A binder for this site on a STAS domain-containing protein from Mycobacteriaceae faced a mixed chemical problem. The mostly helical surface placed valines and leucines, which favor burial away from water, beside serines, backbone groups and arginines, which need polar partners if they are covered. Every structure described here, and every gain, loss or neutral result, was a computational estimate rather than a measurement.

Target sequence: MSQNRPDEGDGDDVETSDPPEGWYVEHYSVGHLVVVAVNGEVDALTAPRLTTAIREARAAAPEAGLIVDLPRVEFLASAGVTALLATRNQVPPSTPFGVVAGGSARRSMSVLGLDSVIALYRTVDEALTDTADG

Starting antibody Fv: VH: EVQLVESGGGLVQPGGSLRLSCAASGFDVEEYFIHWVRQAPGKGLEWVARILHLFGLIRYADSVKGRFTISADTSKNTAYLQMNSLRAEDTAVYYCSRSRWERFRGFGVWGQGTLVTVSS VL: DIQMTQSPSSLSASVGDRVTITCRASQDIDDEVAWYQQKPGKAPKLLIYSASTLQSGVPSRFSGSRSGTDFTLTISSLQPEDFATYYCQQEYGAYFTFGQGTKVEIK

Co-folded model of the target and the binder:
Amino acid sequence: MSQNRPDEGDGDDVETSDPPEGWYVEHYSVGHLVVVAVNGEVDALTAPRLTTAIREARAAAPEAGLIVDLPRVEFLASAGVTALLATRNQVPPSTPFGVVAGGSARRSMSVLGLDSVIALYRTVDEALTDTADG
Amino acid sequence: EVQLVESGGGLVQPGGSLRLSCAASGFDVEEYFIHWVRQAPGKGLEWVARILHLFGLIRYADSVKGRFTISADTSKNTAYLQMNSLRAEDTAVYYCSRSRWERFRGFGVWGQGTLVTVSS
Amino acid sequence: DIQMTQSPSSLSASVGDRVTITCRASQDIDDEVAWYQQKPGKAPKLLIYSASTLQSGVPSRFSGSRSGTDFTLTISSLQPEDFATYYCQQEYGAYFTFGQGTKVEIK
């Protein structure tokens, strides 16, 4: 009989699988924003770590606006879209929430119409400027 | 094989309602944009609405916003267009079509169309 | 809202003719244009996407090109089965706007 691990579905469902070599996520504060920056793609393997990083960043700076910075994401996979939409639902409407992305990922978000509920920026500096005055 | 089949067209009076169905086979309806596109007699194509059910993302053309509702039922692999408060200008052949969302490559799969006639 | 202005509205041509149809976008949309063929009583058929990429199964006499916001569909040598109405479509935004159509008729 196979000895599979039991269900790992507690509230934090962080997969134990290793991400691709060189992949990481980090968060830091810039002015009135907390930035969660991903180095690498966001897919089914890595999206749980992004979700965890967002939760940690928000706990560390609960009144800050939130920016998810995706500089290395070329194509936004369904797991990435799911993570961003879940984040939209958790962040109060009065708290700034945006994404920094370029290229095809930014275009995919626009075609999906996500820019109507999640602000899109080309750079973190653009986000700082846009959210400084409201 | 990949197919879309529309049904539910017919004759309806102004102010009436009608529900169109778009049955999909060969793929899961929730994973693609499903569009409704209409064509009035002798006229061009007009995009009406689309849904990406996987993420609950819906858009409508201004001409139908507030009167039409697009939806999908994954257990039947079918998308729907609920049309309320119908007007004479809604008279058209209604097509459903499919497109990818990760990389747009046009509307590659179309149904045969279903005729809606709004007449008193 | 992105508008697609298509011209001409109709044209007459003979088998073997080279036919060009143009479509102008109201703003920069990169190469996010598709072209469709529609015959009477039939659903549209995708010919070209991304301005110039030929859909699988479409004859090579069809080609597309872009110059800024101007997009062109070319049929290099018109065949009897090519008499139809042609539409451009933008794929850039969350709304999928069609041009008004160009009817290609037998001269």
């Amino acid at each position: 009989m196979s000895q599979n691990r039991p269900d790992e579905g507690d509230g934090d469902d962080v997969e134990t699988s290793d991400p691709p070599e060189g992949w990481y996520v980090e968060h830091y504060s810039v002015g009135h924003l907390v930035v969660v920056a991903v180095n690498g793609e966001v897919d089914a393997l890595t999206a749980p770590r992004l979700t965890t990083a967002i939760r940690e960043a928000r706990a560390a700076a609960p009144e800050a606006g939130l920016i998810v910075d995706l500089p290395r994401v070329e194509f936004l996979a369904s797991a990435g879209v799911t993570a961003l939409l879940a984040t939209r639902n958790q962040v109060p409407p009065s708290t700034p929430f945006g994404v920094v992305a370029g290229g095809s990922a930014r275009r995919s978000m626009s075609v999906l119409g996500l820019d109507s509920v999640i602000a899109l920026y080309r750079t973190v500096d653009e986000a700082l400027t846009d959210t400084a005055d409201g | 094989e990949v197919q879309l089949v529309e049904s539910g067209g017919g004759l309806v009076q102004p102010g009436g309602s009608l529900r169109l169905s778009c049955a999909a086979s060969g793929f899961d309806v929730e994973e693609y944009f499903i569009h409704w596109v209409r064509q009035a007699p002798g006229k061009g194509l007009e995009w009406v609405a689309r849904i990406l059910h996987l993420f609950g993302l819906i858009r409508y053309a201004d001409s139908v916003k507030g009167r039409f509702t697009i939806s999908a039922d994954t257990s039947k692999n079918t998308a729907y267009l609920q049309m309320n408060s119908l007007r004479a200008e809604d008279t058209a052949v209604y097509y459903c079509s499919r497109s990818r969302w990760e990389r747009f490559r046009g509307f590659g799969v179309w149904g045969q169309g279903t005729l809606v006639t709004v007449s008193s | 809202d992105i508008q697609m202005t298509q011209s001409p509205s109709s044209l007459s041509a003979s088998v073997g003719d080279r036919v060009t149809i143009t479509c102008r976008a109201s703003q920069d949309i990169d190469d996010e244009v598709a072209w469709y063929q529609q015959k009477p009583g039939k659903a549209p058929k995708l010919l070209i996407y991304s301005a110039s990429t030929l859909q699988s199964g479409v004859p090579s006499r069809f080609s597309g090109s872009r110059s800024g916001t101007d997009f062109t569909l070319t049929i290099s040598s018109l065949q009897p089965e090519d008499f139809a109405t042609y539409y451009c479509q933008q794929e850039y935004g969350a709304y999928f706007t069609f041009g008004q159509g160009t009817k290609v008729e037998i001269k």

Residues are numbered sequentially along each chain, without an antibody numbering scheme. Binder residues are marked heavy or light; the rest belong to the target.

At the start, heavy Phe33, Phe55, Leu57, Trp101 and Phe104 covered a hydrophobic patch formed by Val81, Leu85, Val111, Leu112 and Leu114. Heavy Arg50 and Arg59 hydrogen-bonded to the backbone from Val111 to Gly113, and light Glu32 paired with Arg107. Each trial was compared with the best design so far, called the reference.

## Trial 1: heavy 104, light 92

Heavy Phe104Leu + light Tyr92Asp changed a CDR-H3 ring resting on Val111 and a CDR-L3 ring that only grazed it. Predicted binding was essentially unchanged, and the starting design remained the reference.

Heavy Leu104 kept the Val111 contact, and light Asp92 formed a salt bridge with Arg107. However, hydrogen bonds from heavy Arg59 to the Gly113 backbone and from the heavy Glu102 backbone to Ser108 disappeared, perhaps offsetting the new charge pair.

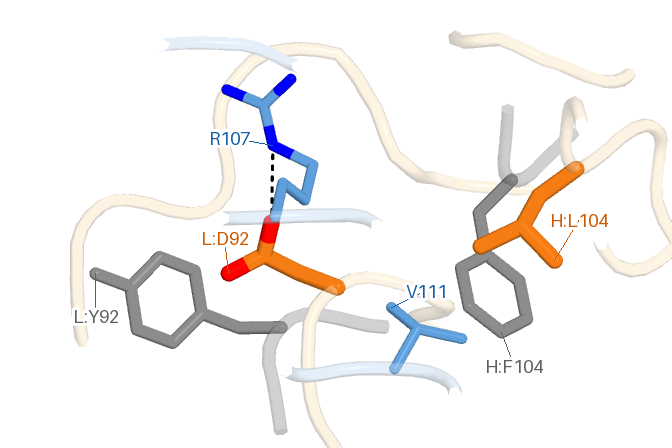
Light Tyr92Asp and heavy Phe104Leu are shown near Arg107 and Val111, with old side chains gray, new ones orange and target residues blue. Dashes in these pictures mark polar contacts in a single prediction; only those that persist from model to model count as bonds in the text.

## Trial 2: heavy 104, light 93

Heavy Phe104Leu + light Gly93Ser again replaced the ring on Val111, together with a CDR-L3 glycine at that valine's fringe. Predicted binding was much stronger, and the variant became the reference.

Heavy Leu104 still lay against Val111, while light Ser93 merely brushed Ser110 and Val111. These contacts did not explain so large a gain. Serine may have restrained the loop, but neither swap was tested alone.

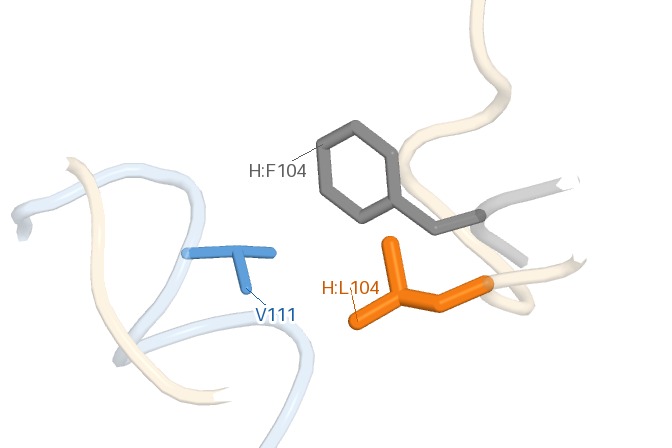
Heavy Phe104Leu is shown beside Val111.

## Trial 3: heavy 52 and 99

Heavy Leu52Val + Ser99Phe altered a CDR-H2 leucine in marginal contact with Leu112 and a CDR-H3 serine with no stable partner. The pair scored above the reference and was carried forward.

Heavy Val52 remained marginal, but heavy Phe99 packed against Val111. Heavy Trp101 gained a hydrogen bond to the Leu76 backbone, heavy Glu102 reached Ala77 and heavy Leu104 reached Arg107, although packing on Val81 and Gly113 diminished. Fuller burial of Val111 and a resettled CDR-H3 were plausible contributors.

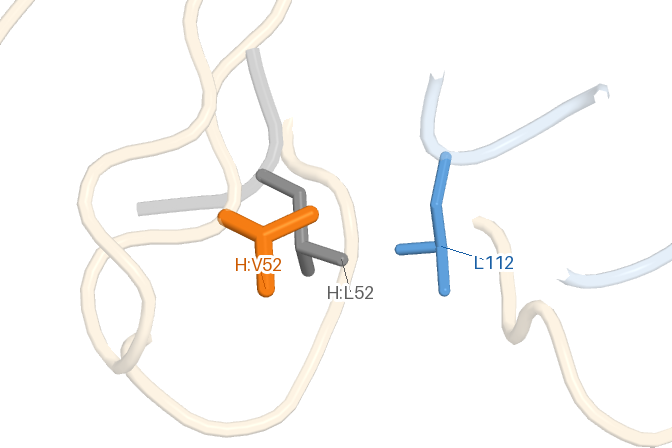
Heavy Leu52Val is shown next to Leu112.

## Trial 4: heavy 55 and 104

Heavy Phe55Tyr + Leu104Tyr put phenols at two nonpolar positions. The phenylalanine had covered Ser78, Val81 and Leu85, and the leucine Arg107 and Val111. Predicted binding became much weaker, so both swaps were dropped.

Heavy Tyr55 retained Val81 and Leu85, but both it and heavy Trp101 lost Ser78. Heavy Tyr104 held no lasting contact. A new hydrogen bond from light Tyr92 to Arg106 did not compensate. The added hydroxyls may have fitted poorly into close, nonpolar packing.

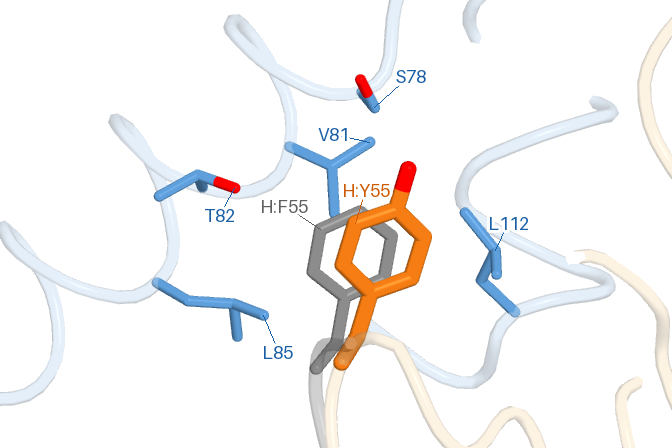
Heavy Phe55Tyr is shown with Ser78, Val81, Thr82, Leu85 and Leu112.

## Trial 5: heavy 33, 57, 99 and 104

Heavy Phe33Leu + Leu57Pro + Phe99Pro + Leu104Phe recast much of the hydrophobic surface. Heavy Phe33 in CDR-H1 had touched Val111 and Leu112; heavy Leu57, Leu112 and Leu114; heavy Phe99, Val111; and heavy Leu104, Arg107 and Val111. The variant scored far below the reference and was discarded.

No reliable binding pose emerged. Proline restricts the backbone and lacks an amide hydrogen, so distorted loops were a reasonable suspicion, though no single swap could be blamed.

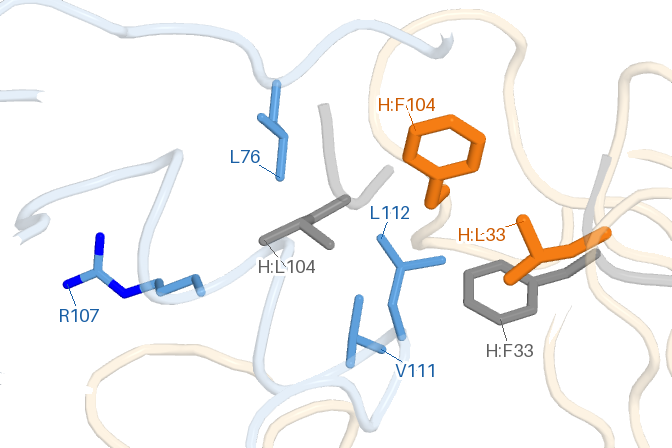
Heavy Leu104Phe and Phe33Leu are laid onto the reference's pose near Leu76, Arg107, Val111 and Leu112.

## Trial 6: heavy 99, light 94

Heavy Phe99Leu + light Ala94Val changed a ring on Val111 and a CDR-L3 alanine that skimmed Ser110, Val111 and Gly113. The variant scored about level with the reference, which was kept.

Heavy Leu99 lost Val111, while light Val94 picked it up. Arg107 also exchanged partners, gaining packing and a backbone hydrogen bond from light Tyr92 but losing packing from heavy Leu104 and light Glu32, and a salt bridge with light Asp30. One chain could apparently cover Val111 in place of the other.

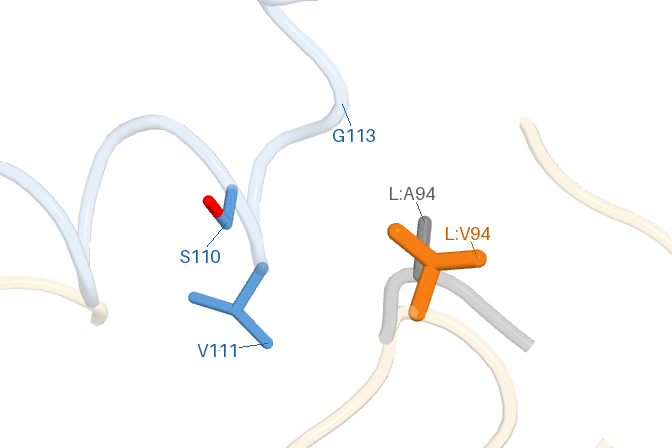
Light Ala94Val is shown near Ser110, Val111 and Gly113.

## Trial 7: heavy 100 and 103

Heavy Arg100Ser + Arg103Thr removed positive charge from CDR-H3. The first arginine had grazed Ser78, and the second had no persistent contact. Predicted binding hardly moved, and the reference stood.

Neither replacement engaged the target, and Arg107 shifted its salt bridge from light Asp30 to light Asp31. These arginines seemed to contribute little.

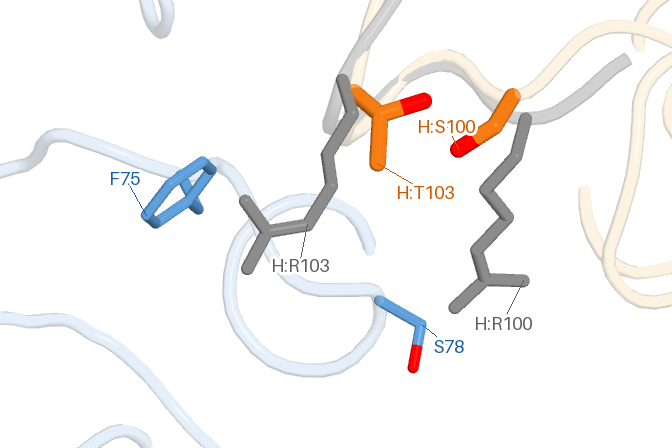
Heavy Arg103Thr and Arg100Ser are shown with Phe75 and Ser78.

## Trial 8: heavy 33 and 55

Heavy Phe33His + Phe55Trp replaced one ring lying on Val111 and Leu112 and another lying on Ser78, Val81 and Leu85. Much weaker predicted binding left the reference in place.

Heavy His33 kept only Leu112. Heavy Trp55 added packing on Leu112 and a hydrogen bond to Thr82, yet heavy Trp101 lost Leu76 and Ser78, and heavy Glu102 lost Ala77. The larger indole may have crowded CDR-H3, or histidine may have been too polar for the patch. Extra contacts at one residue did not ensure a better interface.

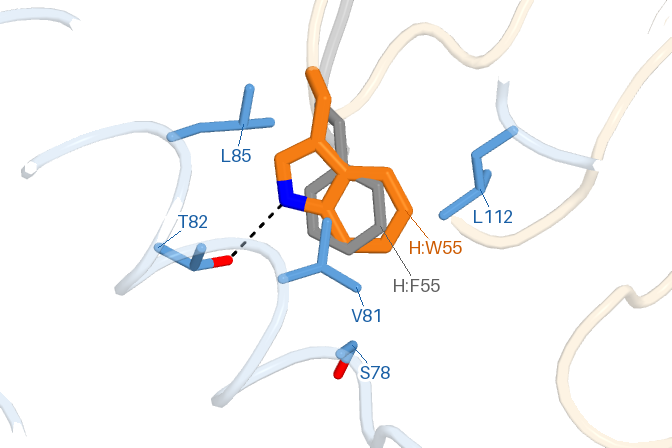
Heavy Phe55Trp is shown among Ser78, Val81, Thr82, Leu85 and Leu112.

## Trial 9: heavy 50 and 57

Heavy Arg50Met + Leu57Glu altered CDR-H2, where the arginine had hydrogen-bonded to the backbone of Val111 and Leu112 and the leucine had rested on Leu112 and Leu114. The design scored far below the reference and was set aside.

Its position on the target could not be modelled with confidence. Methionine cannot replace arginine's hydrogen bonds to backbone carbonyls, and glutamate is costly to bury against leucines. Either mismatch might have been responsible.

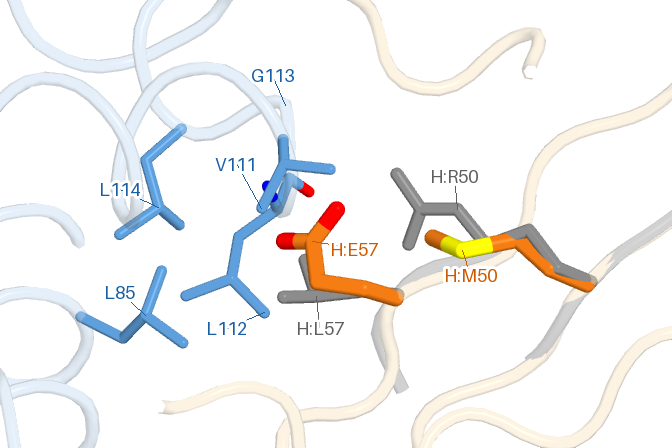
Heavy Leu57Glu and Arg50Met are laid onto the reference's pose near Leu85, Val111, Leu112, Gly113 and Leu114.

## Trial 10: heavy 101, light 94

Heavy Trp101Phe + light Ala94Asn changed a central residue and a peripheral one. The tryptophan had packed on Ser78 and Leu112, hydrogen-bonded to the Leu76 backbone and used its own backbone to bond with Ser108. The alanine had lightly touched Ser110, Val111 and Gly113. Predicted binding was far weaker, and neither swap was retained.

Heavy Phe101 preserved the packing and the Ser108 bond and added Val81, but lacked an indole NH for Leu76. Light Asn94 pressed on Val111, and heavy Arg59 lost its bonds to Gly113 and Ser116. The missing polar contacts probably mattered, with asparagine possibly disturbing the arginine.

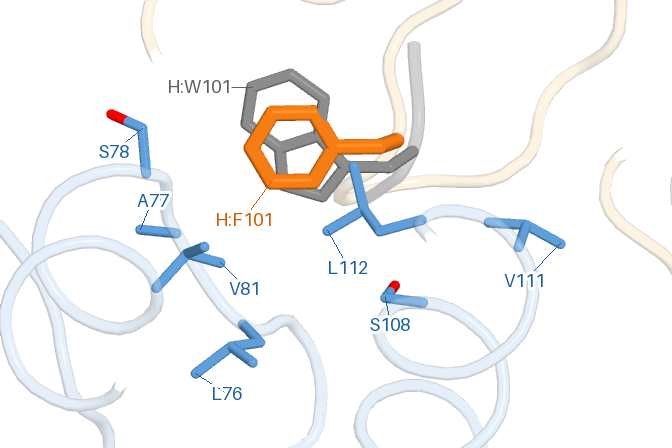
Heavy Trp101Phe is shown with Leu76, Ala77, Ser78, Val81, Ser108, Val111 and Leu112.

## Trial 11: heavy 33 and 54

Heavy Phe33Leu + Leu54Glu replaced the ring on Val111 and Leu112 and a CDR-H2 leucine that just reached Ser78. Predicted binding was stronger, making this the new reference.

Heavy Glu54 hydrogen-bonded to Ser78, while heavy Leu33 only grazed Val111. Heavy Val52 now packed on Leu112, heavy Trp101 regained Val81, and light Asp31 paired with Arg107. In exchange, the Leu76 bond, the Ala77 contact and heavy Leu104's packing on Val111 lapsed. A carboxylate plausibly suited the serine hydroxyl, and neighbors may have covered for the smaller heavy Leu33. That leucine was therefore unlikely to explain trial 5 by itself.

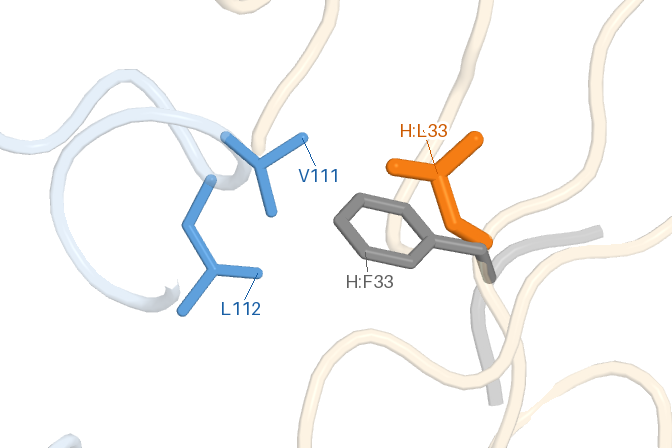
Heavy Phe33Leu is shown beside Val111 and Leu112.

## Trial 12: heavy 52, 53, 100 and 102

Heavy Val52Ser + His53Ala + Arg100Asn + Glu102Gln spanned CDR-H2 and CDR-H3. The valine had packed on Leu112, the histidine and arginine had no regular partners, and the glutamate had skirted Phe75, Leu76, Ser78 and Ser108. This combination scored above the reference and replaced it.

Heavy Gln102 packed on Phe75 and hydrogen-bonded to the Leu76 backbone. Heavy Ser52 made only faint contact with Leu112, while heavy Ala53 and Asn100 stayed unengaged. Heavy Phe55 extended onto Leu112 and heavy Trp101 onto Ser108. Glutamine can donate a hydrogen bond where charged glutamate cannot, which may have helped, although the swaps were never separated.

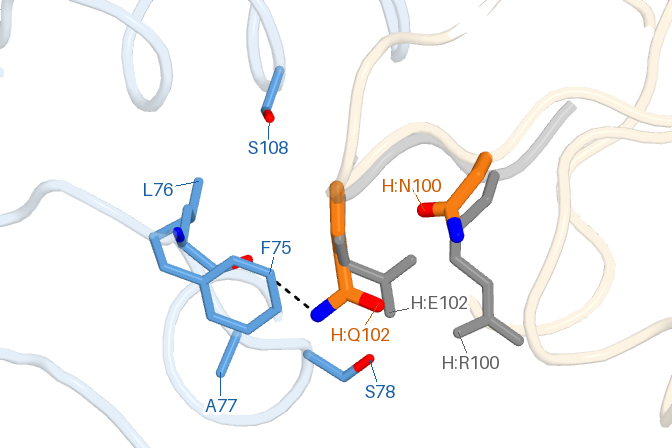
Heavy Glu102Gln and Arg100Asn are shown near Phe75, Leu76, Ala77, Ser78 and Ser108.

## Trial 13: light 30 and 91

Light Asp30Glu + Glu91Asp lengthened a CDR-L1 acid paired with Arg106 and shortened a CDR-L3 acid at the edge of Val111. Predicted binding stayed about the same, as did the choice of reference.

Light Glu30 formed salt bridges with Arg106, Arg107 and Arg122, while light Asp91 remained peripheral. Competition from water and the cost of ordering flexible side chains may have cancelled the added attraction.

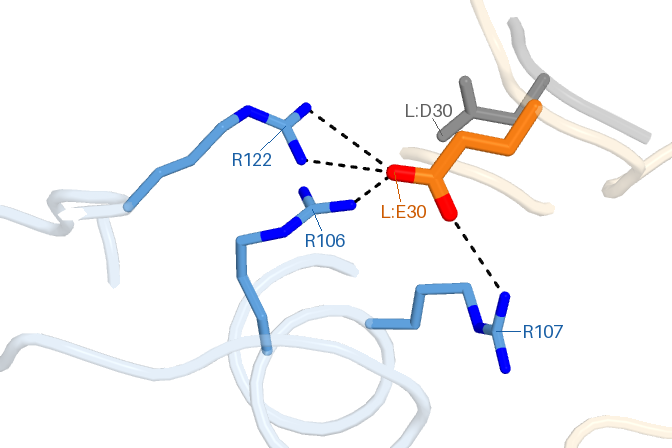
Light Asp30Glu is shown with Arg106, Arg107 and Arg122.

## Trial 14: heavy 102, light 32

Heavy Gln102Arg + light Glu32Ala removed the glutamine engaging Phe75 and Leu76 and the glutamate packed against and salt-bridged to Arg107. The variant scored on a par with the reference and was not adopted.

Both new residues touched the target only lightly, and light Tyr92 gained a hydrogen bond to Arg106. That bond may have compensated in part, but neither lost interaction appeared indispensable.

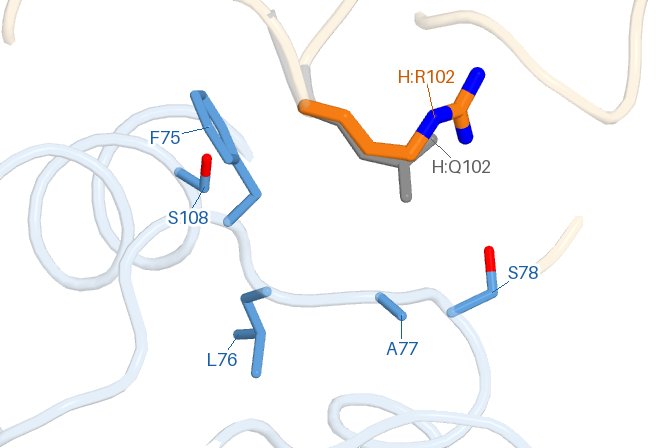
Heavy Gln102Arg is shown near Phe75, Leu76, Ala77, Ser78 and Ser108.

## What the predictions favored

The best design came from trial 12, with a confidently modelled interface and much stronger predicted binding than the start. It carried heavy Phe33Leu + Leu52Ser + His53Ala + Leu54Glu + Ser99Phe + Arg100Asn + Glu102Gln + Phe104Leu, together with light Gly93Ser.

Final sequence: VH: EVQLVESGGGLVQPGGSLRLSCAASGFDVEEYLIHWVRQAPGKGLEWVARISAEFGLIRYADSVKGRFTISADTSKNTAYLQMNSLRAEDTAVYYCSRFNWQRLRGFGVWGQGTLVTVSS VL: DIQMTQSPSSLSASVGDRVTITCRASQDIDDEVAWYQQKPGKAPKLLIYSASTLQSGVPSRFSGSRSGTDFTLTISSLQPEDFATYYCQQEYSAYFTFGQGTKVEIK

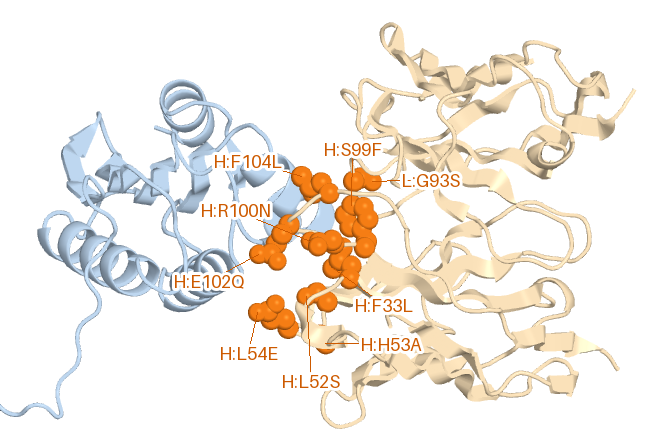
The whole final complex is shown with the target pale blue, the binder pale orange and side chains that differ from the start as orange spheres.

The predictions favored a closely fitted nonpolar center. Heavy Phe55 and Trp101 covered Ser78, Val81 and Leu112, with heavy Phe55 reaching Leu85 and heavy Leu57 adding to Leu112. Heavy Phe99, heavy Leu104 and light Phe96 surrounded Val111.

Around that center, the favored side chains offered hydrogen bonds: heavy Arg50 and Arg59 to the backbone from Val111 to Gly113, heavy Arg59 also to Ser116, and heavy Glu54 to Ser78. Heavy Gln102 at Leu76 and light Glu32 at Arg107 fitted their partners but seemed replaceable, and extra salt bridges to the target's arginines brought no clear predicted gain.

Although the swaps were tested only in combination, the predictions argued against tyrosine or tryptophan at heavy 55, tyrosine at heavy 104, histidine at heavy 33 and asparagine at light 94. They likewise disfavored proline at heavy 57 or 99, charge at heavy 57, and giving up heavy Arg50 or Trp101.